# Minibinder contacts on a Pyridoxamine 5'-phosphate oxidase family protein

The target is a Pyridoxamine 5'-phosphate oxidase family protein from a Chloroflexota bacterium; the sequence shown may be one domain of it.

Target sequence: MQASSVISAQQLVAGQQEGVLATLSVRHAGWPFASLAPYALDVRGEPLLLLSNLAEHTRNLRADARASLLVQDGGGQAGARLTLLGEVAELTADEAVADARQRYVERHPDTAEYFSVLDFRLYVLHVRAARFIAGYGDMGWLDAAELIATA

Starting binder sequence: GRRLLTAEEALAKVDRLIRAVENIISDDDENETERELRRELRAALRRNKRELRAIPPGDGEAIDAEYERGSREVSAIYRKFSAAREAHLAR

Modelled complex:
Amino acid sequence: MQASSVISAQQLVAGQQEGVLATLSVRHAGWPFASLAPYALDVRGEPLLLLSNLAEHTRNLRADARASLLVQDGGGQAGARLTLLGEVAELTADEAVADARQRYVERHPDTAEYFSVLDFRLYVLHVRAARFIAGYGDMGWLDAAELIATA
Amino acid sequence: GRRLLTAEEALAKVDRLIRAVENIISDDDENETERELRRELRAALRRNKRELRAIPPGDGEAIDAEYERGSREVSAIYRKFSAAREAHLAR
């Protein structure tokens, strides 16, 4: 993928606040299950998800961590979209949770009380590959190394 | 540092919790224990909202204290509901 396309994909995912999360349904024998998922980005640019233990997509992810997140700019067929493929893992180390919580609440200030009152937990989508479509003439596959910062 | 909540801020926080609960807790395969705890959770949230509305807007300490009291009540019921739900789904 060209460097300008990589930058555009990074800008898209950094600029949006919500995507469509696809998970593998435990209730329905692995059928694709789509749900809305607000997200933030960690320091490396990987999506952070704040998920309820009670939600269907969380139950699905606990049975099979494979997922995708579709992010779009709202421009329809003329707009940009990015599909991130990867595996979702719960953050459990205290410092990792604290850092991710700060970034998530900065992005979604209305969720601060979810952490203390409703027992929501943070998850990260560890990206393996991505498909970027920037409208006319600019599309391709990205490896995780092209999209996610290493250091 | 932490400043006292205004009435508007406290009510907005409770409204967001109500919305979150309604978006999460809506599965028709709940057992009776889960349904009762869901009703208790809704009642606790609505009670918190009602009590906050009854406090004079200038009494920031009372507003903050009621929000914290209601939050502890809600959290306790939510934990019971979550545990009951998790046990049910593990079968």
């Amino acid at each position: 993928m060209q460097a300008s396309s990589v930058i555009s994909a990074q800008q898209l995912v950094a600029g949006q606040q919500e995507g469509v999360l696809a998970t593998l349904s435990v209730r329905h024998a692995g059928w694709p299950f789509a749900s809305l998922a607000p997200y933030a980005l960690d320091v490396r640019g990987e999506p952070l998800l704040l998920l309820s233990n009670l939600a269907e997509h969380t139950r699905n992810l606990r049975a099979d961590a494979r997922a995708s997140l579709l992010v779009q700019d709202g421009g329809g067929q003329a707009g940009a979209r990015l599909t991130l493929l990867g595996e979702v893992a719960e953050l459990t180390a205290d410092e990792a949770v604290a850092d991710a919580r700060q970034r998530y609440v900065e992005r979604h200030p209305d969720t601060a009380e979810y952490f203390s009152v409703l027992d929501f937990r943070l998850y990260v989508l560890h990206v393996r590959a991505a498909r970027f479509i920037a409208g006319y003439g600019d599309m391709g596959w990205l490896d995780a190394a092209e999209l996610i910062a290493t250091a | 540092g932490r400043r006292l909540l205004t009435a508007e801020e406290a009510l907005a926080k409770v409204d967001r919790l109500i919305r979150a609960v309604e978006n999460i807790i809506s599965d028709d395969d709940e057992n009776e224990t889960e349904r009762e705890l869901r009703r208790e959770l809704r009642a606790a949230l609505r009670r918190n909202k009602r009590e906050l509305r009854a406090i004079p807007p200038g009494d920031g300490e009372a507003i903050d204290a009621e929000y914290e009291r209601g939050s502890r009540e809600v959290s306790a019921i939510y934990r019971k509901f979550s545990a009951a739900r998790e046990a049910h789904l593990a079968r």

Every structure and every binding outcome described here is computed, not measured.

## The first loop and helix 1, facing R27, D110 and E113

The first step is D29->E, in the loop that follows the binder's helix 1. D29 forms a salt bridge with the target's R27, pairing a negative side chain with a positive one. With the swap, predicted binding is unchanged, and the starting design remains the best design so far. E29 keeps the salt bridge with R27, while the binder's R16, over on helix 1, loses its salt bridge with the target's D110. The likely reason for the flat result is that glutamate carries the same charge as aspartate and is only slightly longer.

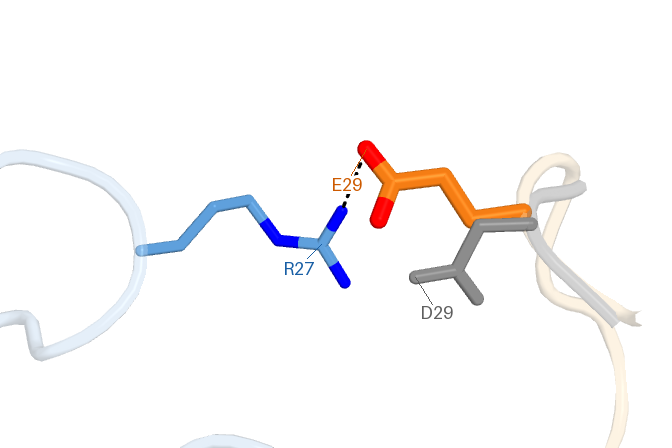
Close-up of D29->E, with the old side chain in gray, the new one in orange and the target's R27 in blue. Only one of the repeated predictions is pictured each time, with dashes for its possible hydrogen bonds; only those that persist from model to model count as bonds in the text.

The next step is K13->R, on helix 1. K13 lies against the target's E113 and makes a salt bridge with it. Computed binding holds level after this swap, so K13 stays in the best design so far. R13 still rests on E113, but the salt bridge no longer appears in the model. Nearby, the binder's D27 is no longer close to the target's E56, a pairing of like charges. Arginine is positive, as lysine is, which probably keeps it acceptable beside an acidic residue.

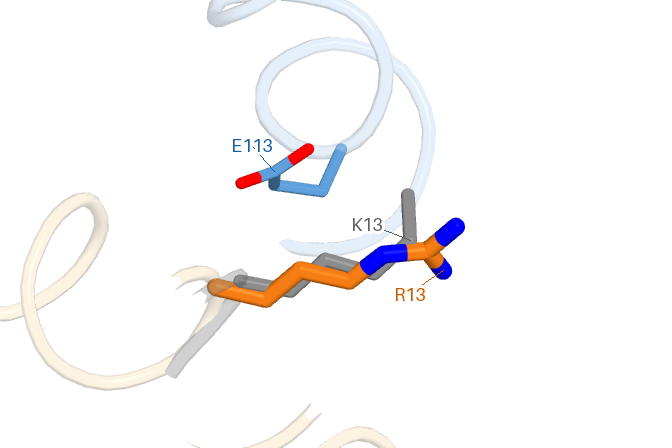
Close-up of K13->R beside the target's E113.

One turn further along helix 1, the step is R16->M. R16 is busy in the starting design: its side chain hydrogen-bonds to the backbone of the target's D110, and it forms salt bridges with both D110 and E113. This swap is predicted to destabilize the complex, and R16 is kept. M16 still touches D110, but the hydrogen bond and both salt bridges are gone. The binder's Y67 picks up a hydrogen bond to E113, which evidently does not make up the difference. A plausible reading is that methionine, being nonpolar, cannot replace the polar contacts at this acidic spot.

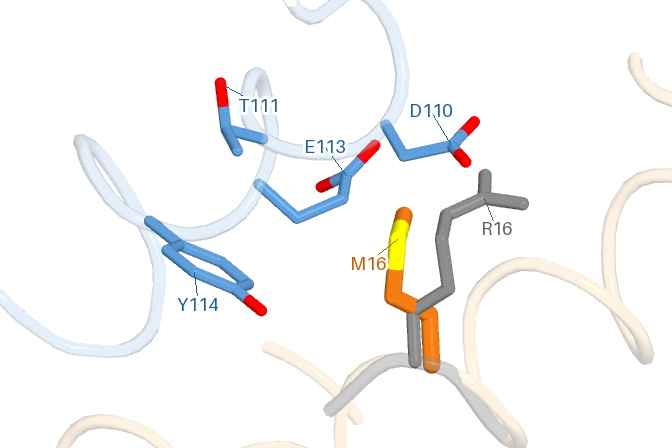
Close-up of R16->M with the target's D110, T111, E113 and Y114.

## Helix 3, from V117 across to R62

The step S71->F moves to helix 3, where S71 only grazes the target's V117. The swap puts a large aromatic ring in place of a small polar side chain. Predicted affinity falls, and the best design so far keeps its serine. F71 does gain contact, lying against both E113 and V117, and the binder's Y67 now packs against E113 and hydrogen-bonds to it. In exchange, K13 loses its packing on E113, and R16 loses both its salt bridge with E113 and its hydrogen bond to the D110 backbone. The added bulk probably costs more in displaced polar contacts than it earns.

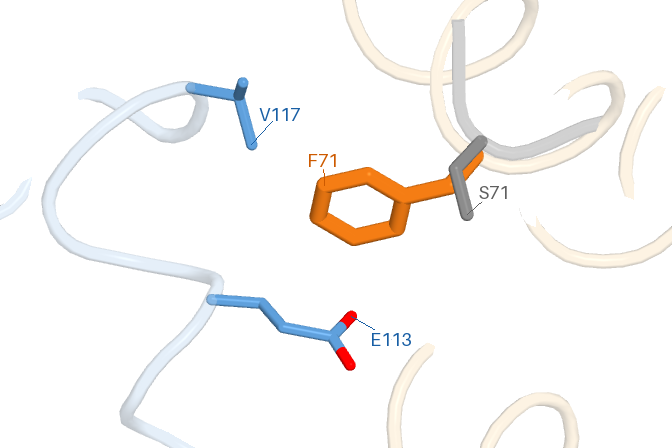
Close-up of S71->F near the target's E113 and V117, with the old binder laid onto the new pose.

Further along helix 3 comes Y78->R. Y78 is a central contact: it hydrogen-bonds to the target's S52 and packs against L54, L118 and D119. With arginine there, computed binding goes down by a large margin, and the tyrosine stays. The model no longer places the binder on the target with any confidence, so there are no new contacts worth reading. Arginine has no aromatic ring and carries a charge, which likely makes it a poor substitute against the hydrophobic L54 and L118.

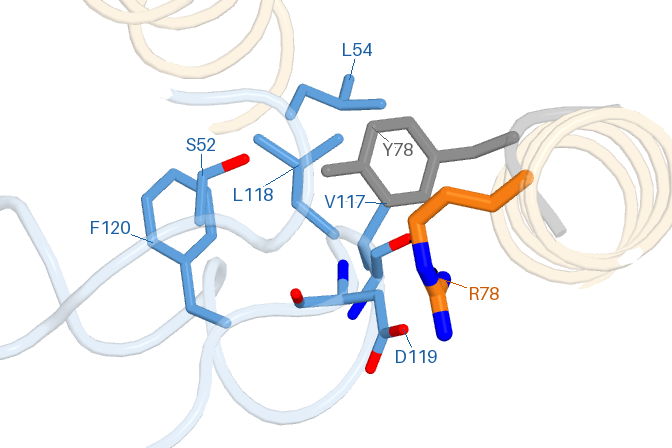
Close-up of Y78->R with the target's S52, L54, V117, L118, D119 and F120.

The step E86->Y sits near the far end of helix 3, where E86 forms a salt bridge with the target's R62. The swap trades a negative charge for an aromatic ring. Predicted binding is neither improved nor reduced, and E86 remains. Y86 lies against R62 instead of pairing with its charge. Elsewhere, R16 loses its hydrogen bond to the D110 backbone, and D27 moves away from E56. An aromatic ring can rest favorably on an arginine, which may offset the lost salt bridge.

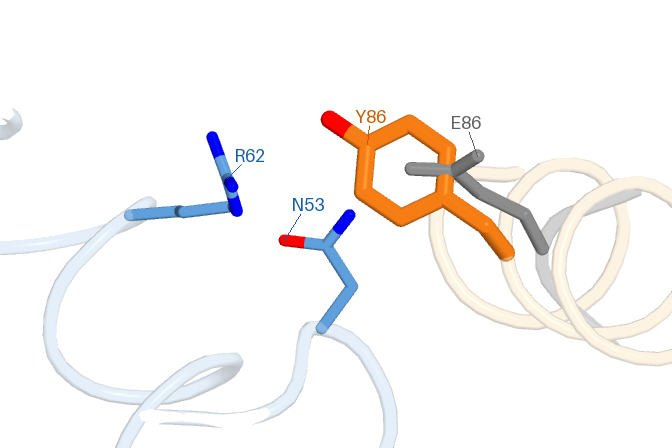
Close-up of E86->Y with the target's N53 and R62.

## The S52 and L54 loop, and the V117 contact

I25->Y is a swap in the binder's first loop, just past helix 1. I25 scarcely reaches the target's L54. Tyrosine brings both a larger surface and a polar group, yet computed binding does not move, and the best design so far is still the starting one. Y25 hydrogen-bonds to S52 and packs against L54. On paper these are gains, and the contacts do not explain why they add nothing.

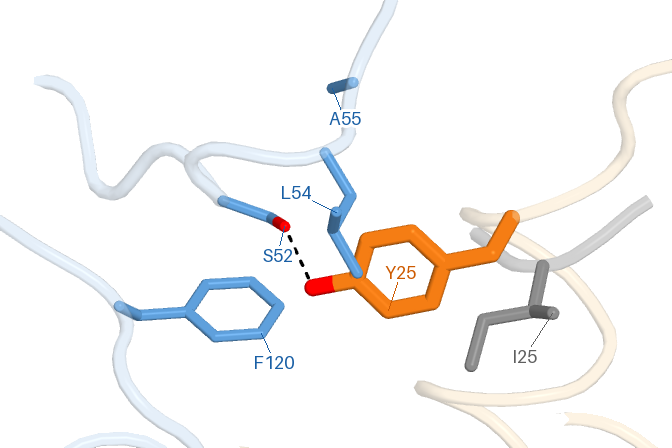
Close-up of I25->Y with the target's S52, L54, A55 and F120.

The next step returns to helix 3 with S75->I. S75 sits against the target's V117, and isoleucine would offer that valine a larger, greasier partner. The swap is predicted to reduce binding, so the serine stays. I75 still packs against V117, much as S75 does, and no other contact changes. The listed contacts therefore do not account for the loss, though the extra bulk of isoleucine may be hard to accommodate here.

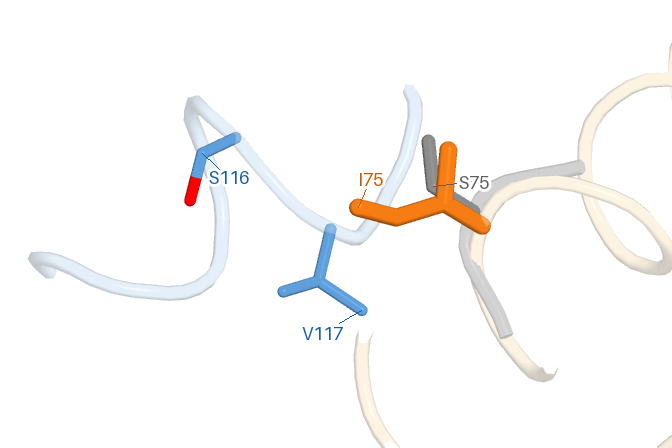
Close-up of S75->I with the target's S116 and V117.

## Helix 1 again, from D110 to L118

This step revisits position 16 with R16->N. As before, the arginine being replaced holds salt bridges with the target's D110 and E113 and a side-chain hydrogen bond to the D110 backbone. Asparagine is shorter and uncharged, but still polar. Predicted binding is improved, and N16 is carried forward into the best design so far. N16 loses both salt bridges but keeps the packing on D110 and the hydrogen bond to its backbone; its own backbone also hydrogen-bonds to Y114. Set beside methionine, which loses the hydrogen bond and does worse, this suggests that polarity matters more at this position than positive charge.

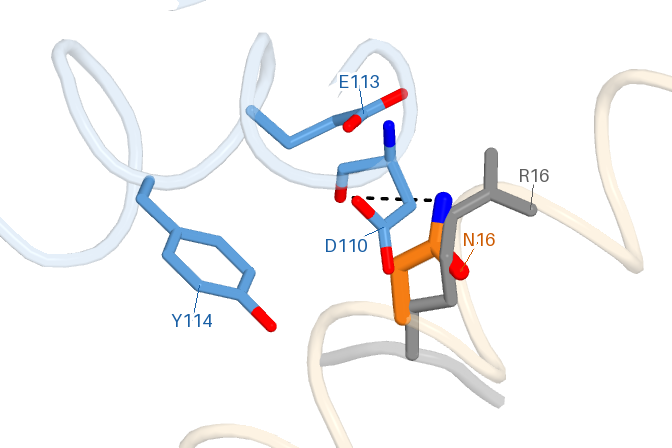
Close-up of R16->N with the target's D110, E113 and Y114.

With N16 in place, the step V21->F tests a spot further along helix 1. V21 just brushes the target's L118, and phenylalanine is a much larger hydrophobic group. The swap is predicted to destabilize the complex, and V21 is retained. F21 makes no lasting contact with the target at all. The bigger ring apparently finds no place against L118, so its size brings no benefit.

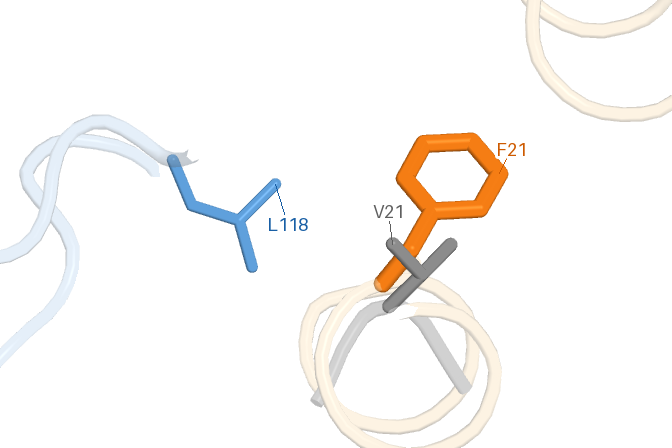
Close-up of V21->F beside the target's L118.

## Helix ends, around R59 and L54

L89->T is a swap near the end of helix 3, where L89 packs against the target's R59. Threonine is smaller and more polar. Predicted affinity stays where it was, and L89 is kept. T89 has no steady contact with the target, so the packing on R59 is lost without a visible penalty. That contact probably contributes little.

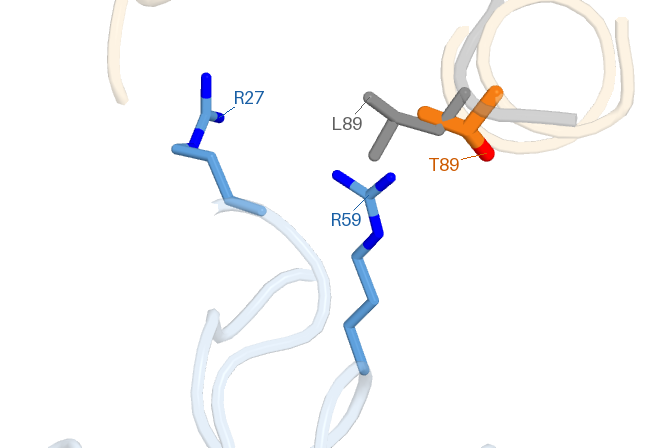
Close-up of L89->T with the target's R27 and R59.

Near the end of helix 1, the step is I24->V. I24 packs against the target's S52 and L54, and valine is the same kind of side chain, one carbon smaller. Computed binding goes up, and V24 joins N16 in the best design so far. V24 touches the same two residues, S52 and L54, so the contacts do not explain the gain. A slimmer hydrophobic side chain may simply fit better here.

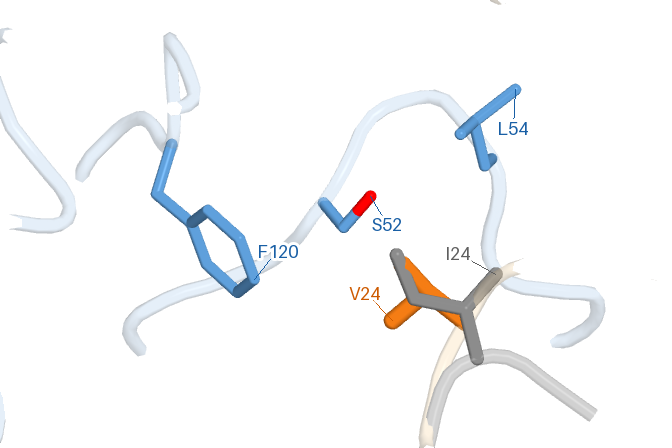
Close-up of I24->V with the target's S52, L54 and F120.

## Helix 3 against E113, V117 and R62

The step Y67->W is at the start of the helix 3 contacts, where Y67 only skims the target's E113. The swap exchanges one aromatic side chain for a larger one. It is predicted to stabilize the complex, and W67 is carried forward alongside N16 and V24. W67 now packs against E113. The binder's D28 also comes close to the target's E56, a like-charge approach that would not be expected to help. The broader aromatic surface of tryptophan is the likelier source of the gain.

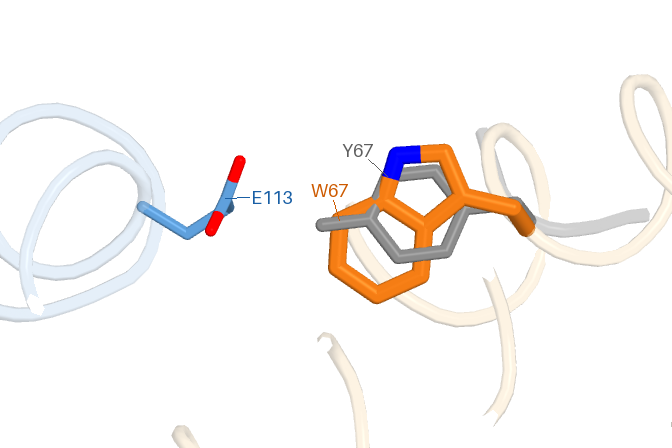
Close-up of Y67->W beside the target's E113.

S75->Y goes back to the V117 contact. In the best design so far, S75 packs against V117 and its side chain also hydrogen-bonds to that residue's backbone. With tyrosine there, predicted binding is sharply reduced, and the serine stays. Y75 still packs against V117, but the hydrogen bond is gone; D28 also moves away from E56. Isoleucine does worse than serine here too, so a small side chain seems to be what the position accepts.

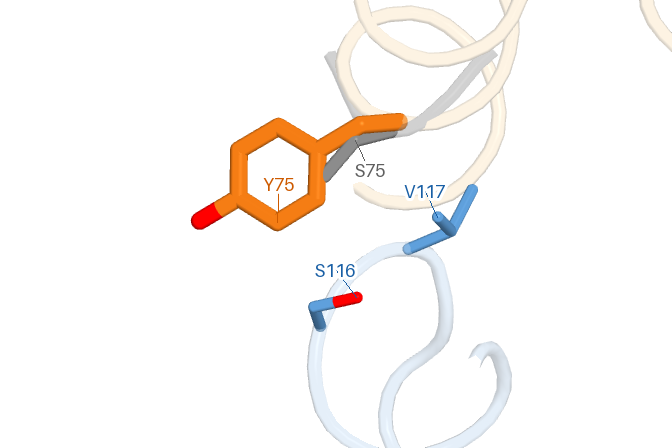
Close-up of S75->Y with the target's S116 and V117.

E86->D is the last step, again near the end of helix 3. In the best design so far, E86 has no steady contact with the target. Aspartate keeps the negative charge on a shorter side chain. Computed binding is unchanged, and E86 stays. D86 just grazes R62, too weak a contact to expect much from.

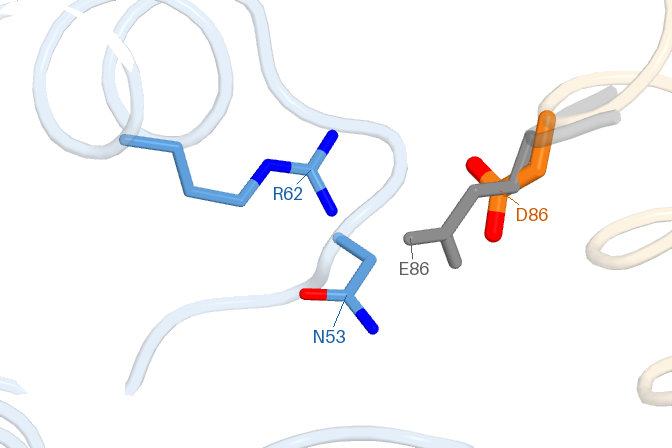
Close-up of E86->D with the target's N53 and R62.

The overall best design is therefore the start with R16->N, I24->V and Y67->W, and its predicted binding is far better than the starting design's.

Final binder sequence: GRRLLTAEEALAKVDNLIRAVENVISDDDENETERELRRELRAALRRNKRELRAIPPGDGEAIDAEWERGSREVSAIYRKFSAAREAHLAR

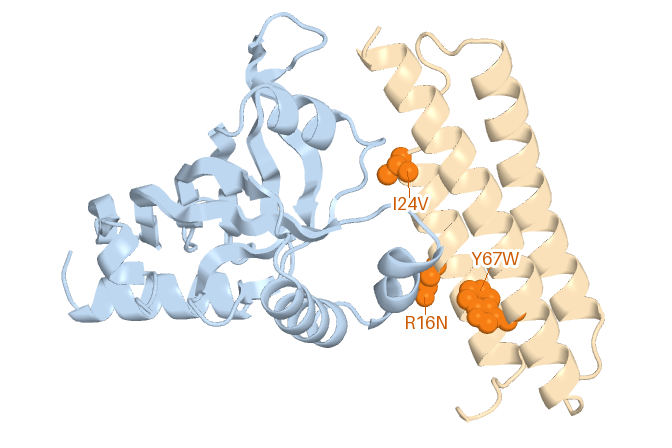
The whole final complex, with the target in pale blue, the binder in pale orange and the side chains that differ from the start as orange spheres.

## What this target wants from a binder

The predictions favor an aromatic residue at position 78, where Y78 meets S52, L54, L118 and D119; arginine there costs the most confident part of the model, the pose itself. Next to it, position 75 calls for something small and polar against V117, since both isoleucine and tyrosine lower predicted binding.

Facing the acidic D110 and E113, position 16 does best with a short polar side chain that can hydrogen-bond to the D110 backbone. A nonpolar one is best avoided. Position 13 suits a positive charge, lysine or arginine alike, and position 67 favors a broad aromatic ring against E113. Bulk at position 71 is a risk, because it comes with the loss of helix 1's polar contacts.

Against S52 and L54, a compact hydrophobic residue such as V24 is favored, though the reason is unclear. V21 should not be enlarged to phenylalanine. A negative charge at position 29 suits R27, and aspartate and glutamate serve equally. Positions 25, 86 and 89 tolerate the swaps tried, so they offer little to gain from those changes.